Interviewer: One helix of the target, endoribonuclease YbeY from Eubacteriales, carries a tyrosine between an aspartate and an arginine. We start from a 78-residue minibinder.

Target: MSVFIEKVVDDVLDFDYEKIIHKVIKESLEVEEIRQPVEVSVVLTNNDEIQCLNKDYRGKDMPTDVLSFPIMDSGEIGDIKTIEEHLSADINGQVQELLLGDIVISIDKLKEQAHTYGHSIERELGFLVAHSMLHLFGYDHMEKEEEDAMQLKQNIIMEKVGLYR

Starting binder: MRLSKRDQLEWRFRRIRRLFERYVPPDDEEAHEAFRRFVREVSAILAGDEPSEEDIRRFVRASKAMRELIEEARRRRR

Structure prediction before any mutation:
Amino acid sequence: MSVFIEKVVDDVLDFDYEKIIHKVIKESLEVEEIRQPVEVSVVLTNNDEIQCLNKDYRGKDMPTDVLSFPIMDSGEIGDIKTIEEHLSADINGQVQELLLGDIVISIDKLKEQAHTYGHSIERELGFLVAHSMLHLFGYDHMEKEEEDAMQLKQNIIMEKVGLYR
Amino acid sequence: MRLSKRDQLEWRFRRIRRLFERYVPPDDEEAHEAFRRFVREVSAILAGDEPSEEDIRRFVRASKAMRELIEEARRRRR
């Protein structure tokens, strides 16, 4: 597992956010039964930068809490077999990591949402990472059934990492 | 909706460029030559309409090589 974490702003997080991110990503892979080595990146930024990205890539000129940039086009939601097909296509007699994509999180929104929802910044970070990982696996919010499946899996991941406060 | 494959590759390229500029010293000629090759390859992929499966595989290999180079430069600066 290759996890690239970059905090591009000077804002202080007074806890081991890298440990939390690593643990949530690991448990997300276990819940989805993904055994292939993966690569994923996480960028911690601010509202100004994520607003620019949201405008550039989603056409929305406003901040958001997280943006996900999956590298694979599954077209099918939550289909583990589709993910496994992409792994096979990358095998050329060499060890291949599954490149999942990038996660971009606004620290400003992270702090605001933790305050608004009345829980720790650690828990909010874990939640956003878990949610984003499901998007990188191909889940989408378009249907109620899929939204319910995502919420259930997010809850399982959060319980496994023990992020309550 | 979902970002196009082209937009996903463009974002990843911009991020790799930012990491390179942050961690790779300006006087590392070998690394900068490798980065210029990476830029040329990515620019060719992004110049087309929609990246093919082969284009995506080429991008993934090139981006991994650049990340390893950047990580090695980061370790040397520690």

What does that tyrosine offer?

Designer: That is Tyr57, with a ring to pack against and a hydroxyl for hydrogen bonding. All structures and effects on binding here come from prediction, not laboratory measurement.

Interviewer: Would changing the binder's Leu9 to Met and Arg57 to Lys leave binding unaffected?

Designer: Yes, essentially, as predicted. These conservative swaps in the first and third helices leave the binder without a reliable placement on the target, just as before. The start remains the working design.

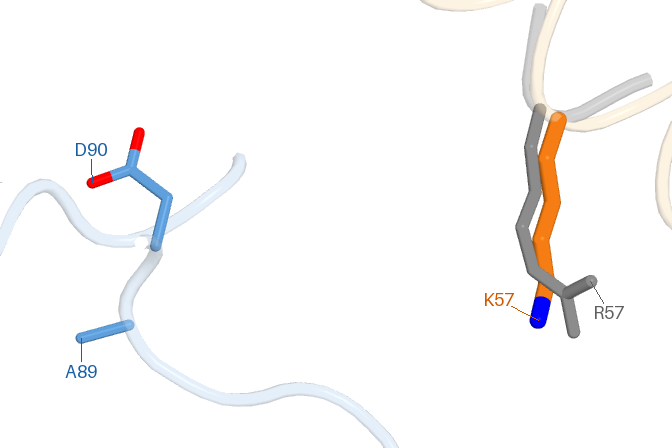
Arg57 to Lys near the target's Ala89 and Asp90, with the old side chain gray, the new orange and target residues blue. Throughout, dashed lines are the polar contacts of just the one model drawn; the text goes by what most predictions agree on, which may be fewer bonds.

Interviewer: Do Glu10 to Pro and Arg12 to Asn hurt or help?

Designer: They hurt the prediction. No dependable contacts exist to explain it, though proline may disrupt the first helix.

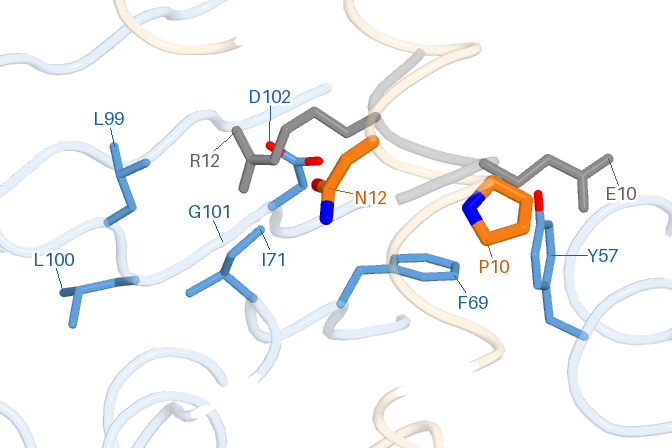
Glu10 to Pro and Arg12 to Asn, with the target's Tyr57, Phe69 and Asp102.

Interviewer: Is Arg12 to Gln with Leu19 to Lys better, worse or the same?

Designer: Worse, as modelled. Both sit in the first helix, but the placement stays too uncertain to say why.

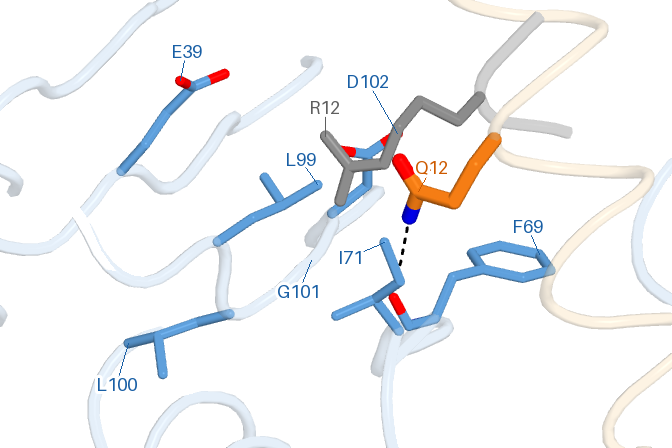
Arg12 to Gln, with the target's Ile71, Leu99 and Asp102.

Interviewer: Is binding enhanced by Trp11 to Glu, Arg15 to Ser and Leu19 to Arg?

Designer: No, predicted binding is diminished. The first helix gives up hydrophobic side chains, but there is still no trustworthy interface to interpret.

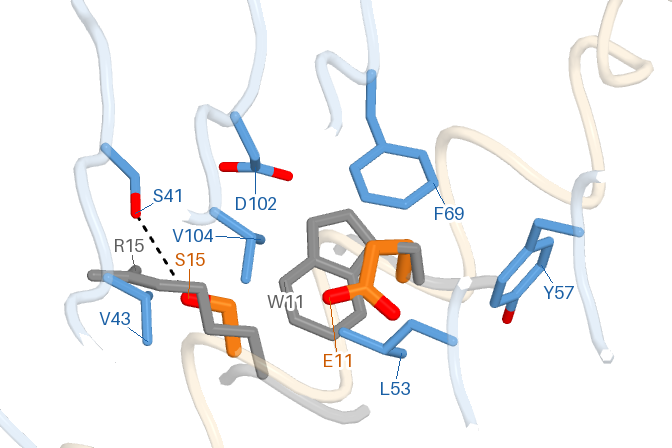
Trp11 to Glu and Arg15 to Ser, with the target's Val43, Leu53 and Phe69.

Interviewer: Does the variant with Arg2 to Tyr and Arg14 to Glu bind more tightly?

Designer: No, computed binding is essentially unchanged. The opening loop and first helix lose positive charge, and the binder remains unsettled. We keep the start.

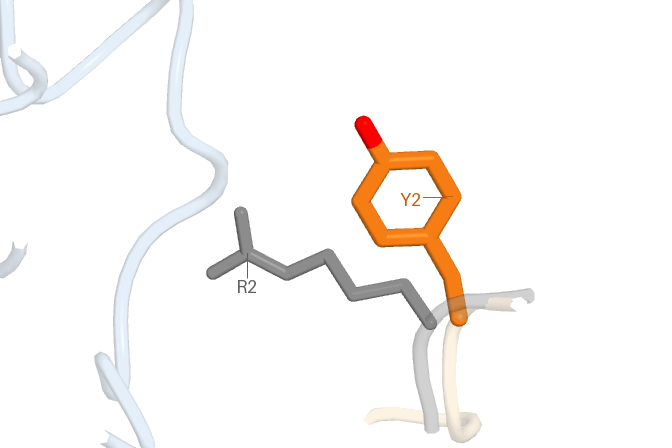
Arg2 to Tyr, with the old binder laid onto the new pose and no target residue close enough to draw.

Interviewer: Would Gln8 to Ser and Arg12 to His leave binding as it is?

Designer: No, predicted binding rises sharply, and this becomes the working design. The first helix now has a defined position. Ser8 nestles against the target's Phe69 and Ile71 and hydrogen-bonds to the backbone of Pro70. His12 meets the target's Leu99 and hydrogen-bonds to Asp102. Shorter polar side chains may let the helix approach closely, though neither change can be credited alone.

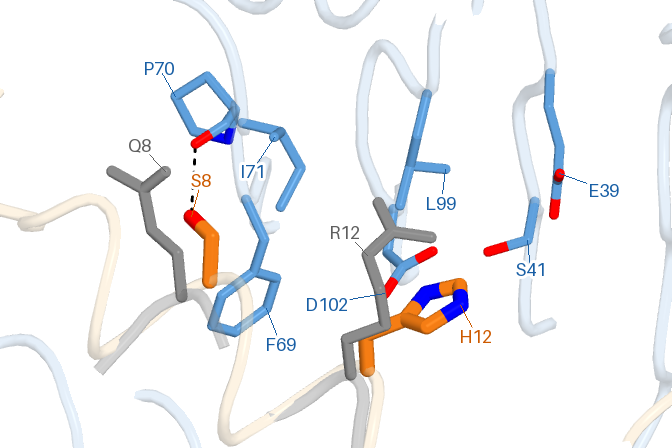
Gln8 to Ser and Arg12 to His, with the target's Phe69, Pro70, Leu99 and Asp102.

Interviewer: Do His12 to Leu and Arg15 to Gln help or hurt?

Designer: They hurt predicted binding. Leucine cannot make histidine's hydrogen bond to the target's Asp102 and only grazes Leu99, while Gln15 gives up arginine's packing on the target's Val43. Either loss could matter.

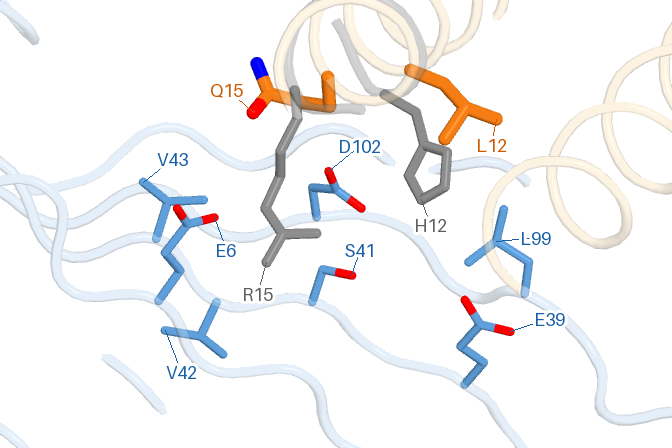
His12 to Leu and Arg15 to Gln, with the target's Val43, Leu99 and Asp102.

Interviewer: Where does Leu9 to Asp with Leu19 to Ile stand against the working design?

Designer: Far worse in the prediction, with no reliable placement left. Leu9 lies against the target's Ile71, whereas Leu19 only brushes its Glu6, so I suspect the charge introduced at a hydrophobic contact.

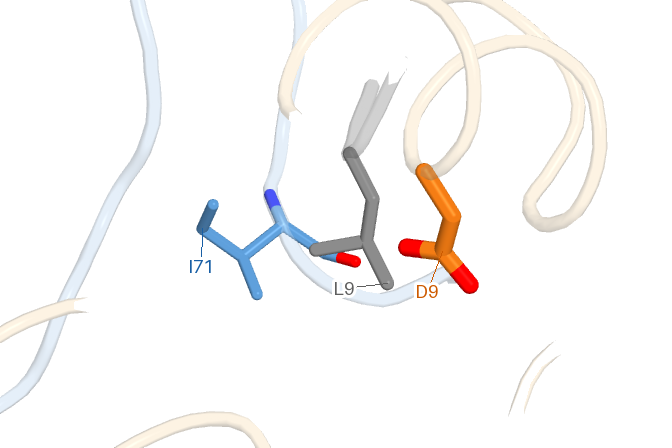
Leu9 to Asp, with the target's Ile71.

Interviewer: Do Met1 to Arg, Trp11 to Phe and Leu19 to Tyr enhance binding?

Designer: Yes, predicted binding is enhanced, and all three carry forward. Met1 has no lasting contact, but Arg1 lies along the target's Tyr57 and Arg58 and hydrogen-bonds to their backbone. Phe11 keeps tryptophan's partners on the target: Leu53, Tyr57, Phe69, Asp102 and Val104. Tyr19 makes no stable contact. The newly anchored terminus is a plausible cause, but is not isolated.

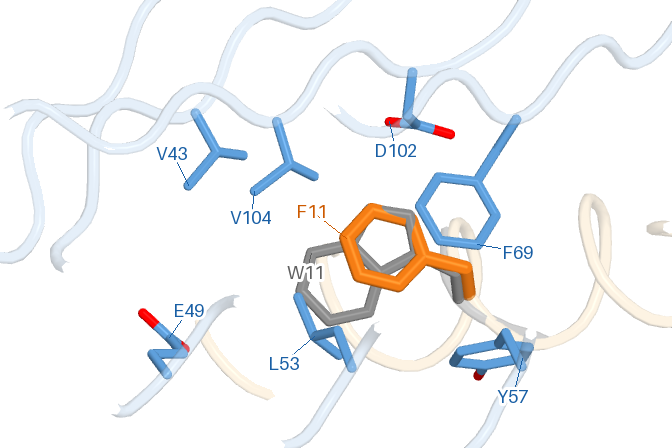
Trp11 to Phe, with the target's Leu53, Tyr57, Phe69 and Val104.

Interviewer: Is binding tighter with Asp7 to Gly, Leu9 to Ile and Phe59 to Met?

Designer: No, it is predicted to be much weaker. Packing fades between position 7 and the target's Tyr57, and between position 9 and its Ile71. Met59, in the third helix, loses a faint touch on the target's Leu99. Glycine may also loosen the first helix.

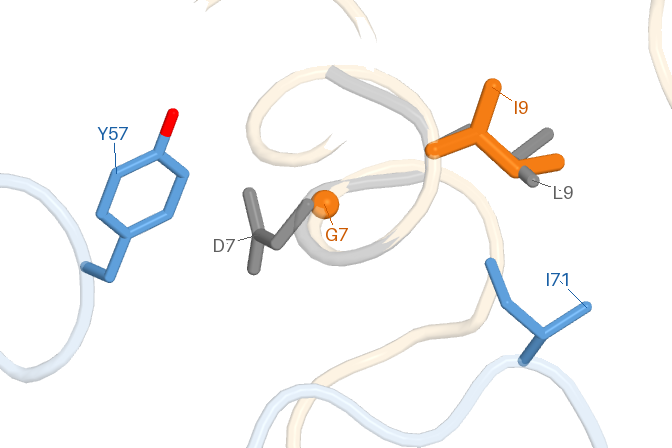
Asp7 to Gly and Leu9 to Ile, with the target's Tyr57 and Ile71.

Interviewer: Would Lys5 to Gly, Val60 to Pro and Arg67 to Pro leave binding unaffected?

Designer: No, modelled binding drops steeply, and the binder shifts. Salt bridges vanish from Lys5 to the target's Asp73 and Glu76, and from Arg67 to its Glu39. The prolines still touch the target's Leu99 and Phe4, but probably distort the third helix.

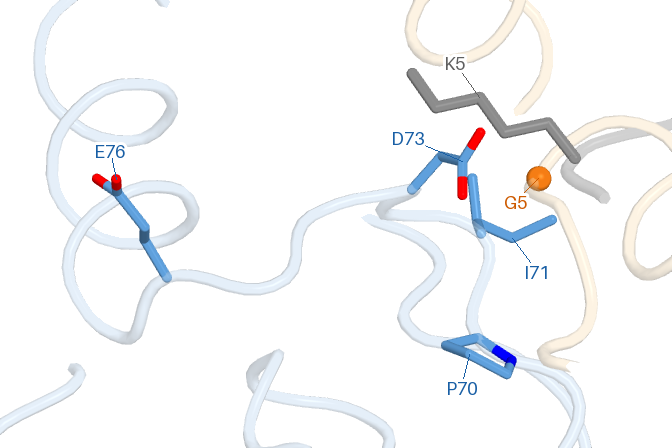
Lys5 to Gly, with the target's Asp73 and Glu76.

Interviewer: Say whether Lys5 to Arg with Lys64 to His hurts or helps.

Designer: It hurts predicted binding, and the contacts don't readily explain why. Arg5 keeps the salt bridges, and His64 gains contacts with the target's Glu39 and Glu97. One clue is that Ser8 comes away from the target's Ile71.

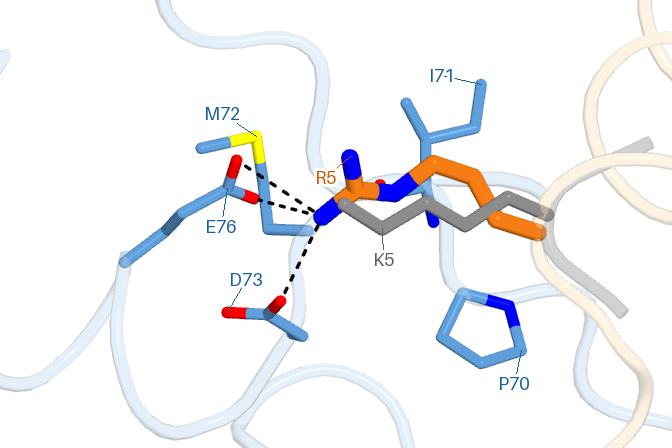
Lys5 to Arg, with the target's Ile71, Asp73 and Glu76.

Interviewer: Is the variant with Leu3 to Val, Ser8 to Glu and Glu53 to Gln better, worse or the same?

Designer: Far worse, as computed. Leu3, in the opening loop, spans the target's Tyr57, Arg58 and Phe69, while the shorter valine reaches only Arg58. Glu8 lacks serine's hydrogen bond to the target's Pro70 backbone. Gln53 removes a like charge near the target's Glu76, but any relief appears outweighed.

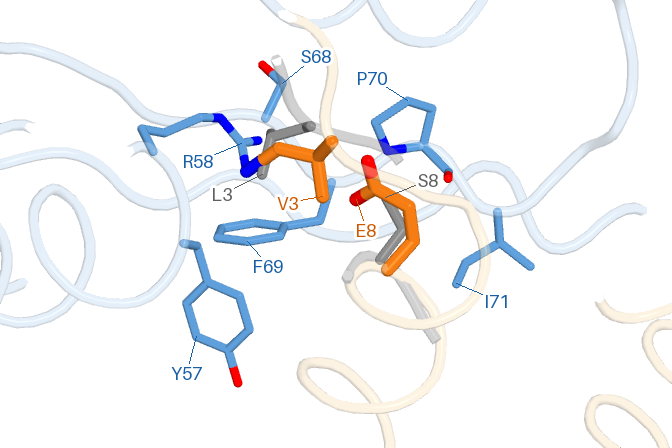
Leu3 to Val and Ser8 to Glu, with the target's Tyr57, Arg58, Phe69 and Pro70.

Interviewer: Is binding enhanced by Arg18 to Phe and Arg74 to Lys?

Designer: Yes, the prediction improves, and this becomes the working design. Phe18 only skims the target's Val8, but Arg15 takes over Arg18's salt bridge to the target's Glu49. Lys74, unlike the arginine it replaces, pairs with the target's Glu6, which Arg15 and Arg22 release. Lys64 also pairs with the target's Glu97. The gain may come from this reshuffling of charge partners.

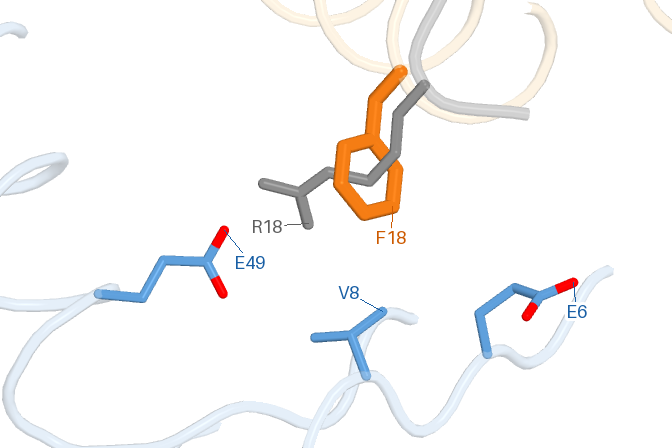
Arg18 to Phe, with the target's Glu6, Val8 and Glu49.

Interviewer: Do Tyr19 to Phe, Arg67 to Ile and Glu71 to Arg tighten binding?

Designer: No, it is expected to be far weaker. Phe19 touches more of the target than tyrosine does, but positions 67 and 71 largely leave the target's Phe4. Isoleucine cannot form the salt bridge to its Glu39, and Arg15 loses the one to its Glu49. Those losses probably dominate.

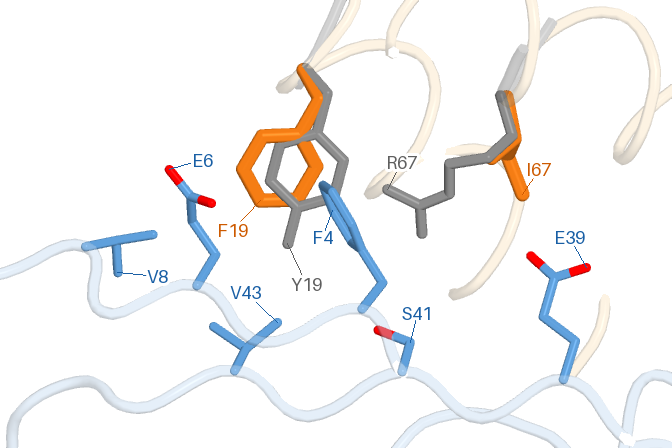
Tyr19 to Phe and Arg67 to Ile, with the target's Phe4, Glu6, Val8 and Glu39.

Interviewer: Would Leu3 to Phe, Tyr23 to Phe and Arg67 to Lys leave binding unchanged?

Designer: No, predicted binding drops. Phe3 leaves leucine's site for the target's Pro70, Met72 and Asp73, and Arg1 loses its backbone bond to the target's Arg58. Phe23 loses a marginal touch on the target's Glu6. Lys67 keeps the bridge to the target's Glu39 but not the packing on Phe4, so charge alone may not suffice there.

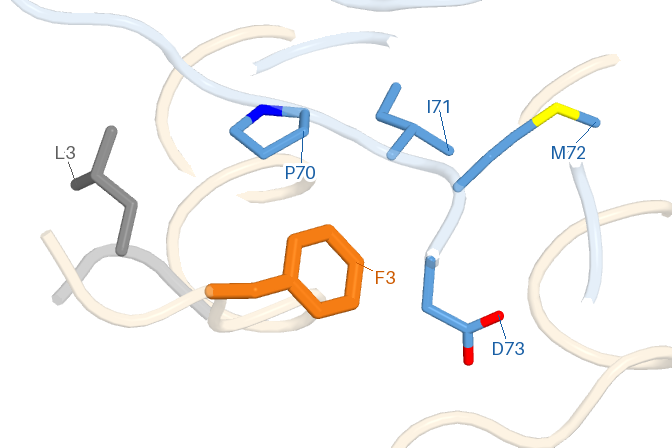
Leu3 to Phe, with the old binder laid onto the new pose and the target's Pro70, Met72 and Asp73.

Interviewer: Which design is best overall?

Designer: The one combining Met1 to Arg, Gln8 to Ser, Trp11 to Phe, Arg12 to His, Arg18 to Phe, Leu19 to Tyr and Arg74 to Lys. It is predicted to bind far better than the start, with a confidently modelled interface.

Its sequence: RRLSKRDSLEFHFRRIRFYFERYVPPDDEEAHEAFRRFVREVSAILAGDEPSEEDIRRFVRASKAMRELIEEAKRRRR

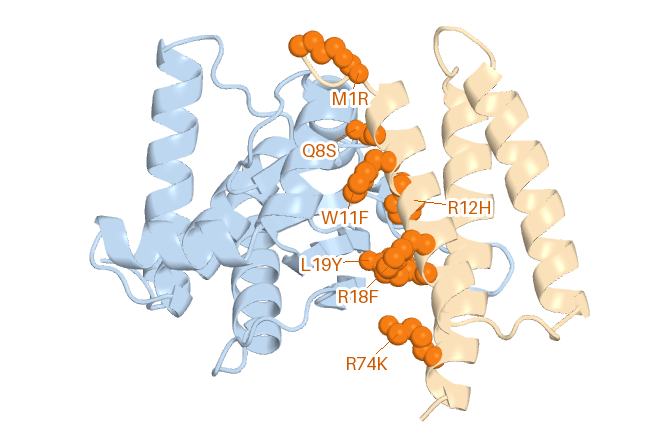
The whole final complex, with the target pale blue, the binder pale orange and side chains that differ from the start as orange spheres.

Interviewer: What does this target want from a binder?

Designer: The predictions favor a closely seated helix with an aromatic ring at 11, against the target's Leu53, Tyr57, Phe69 and Val104. Beside it belong a small hydrogen-bonding residue at 8 for the target's Pro70 backbone, leucine at 9 for its Ile71, and histidine at 12 for its Asp102. The binder's Arg1, Leu3, Asp7, Glu10 and Arg14 gather around the target's Tyr57.

Around that core, they favor positive side chains facing the target's acids: Lys5 for Asp73 and Glu76, Arg15 for Glu49, Lys64 for Glu97, Lys74 for Glu6, and Arg67 for Glu39, with packing on Phe4 as well.

Since the changes come in groups, individual preferences remain inferences. The patterns to avoid are acids at 8 or 9, glycine or proline in the contacting helices, and seemingly mild swaps at 3, 9 or 67 that give up packing.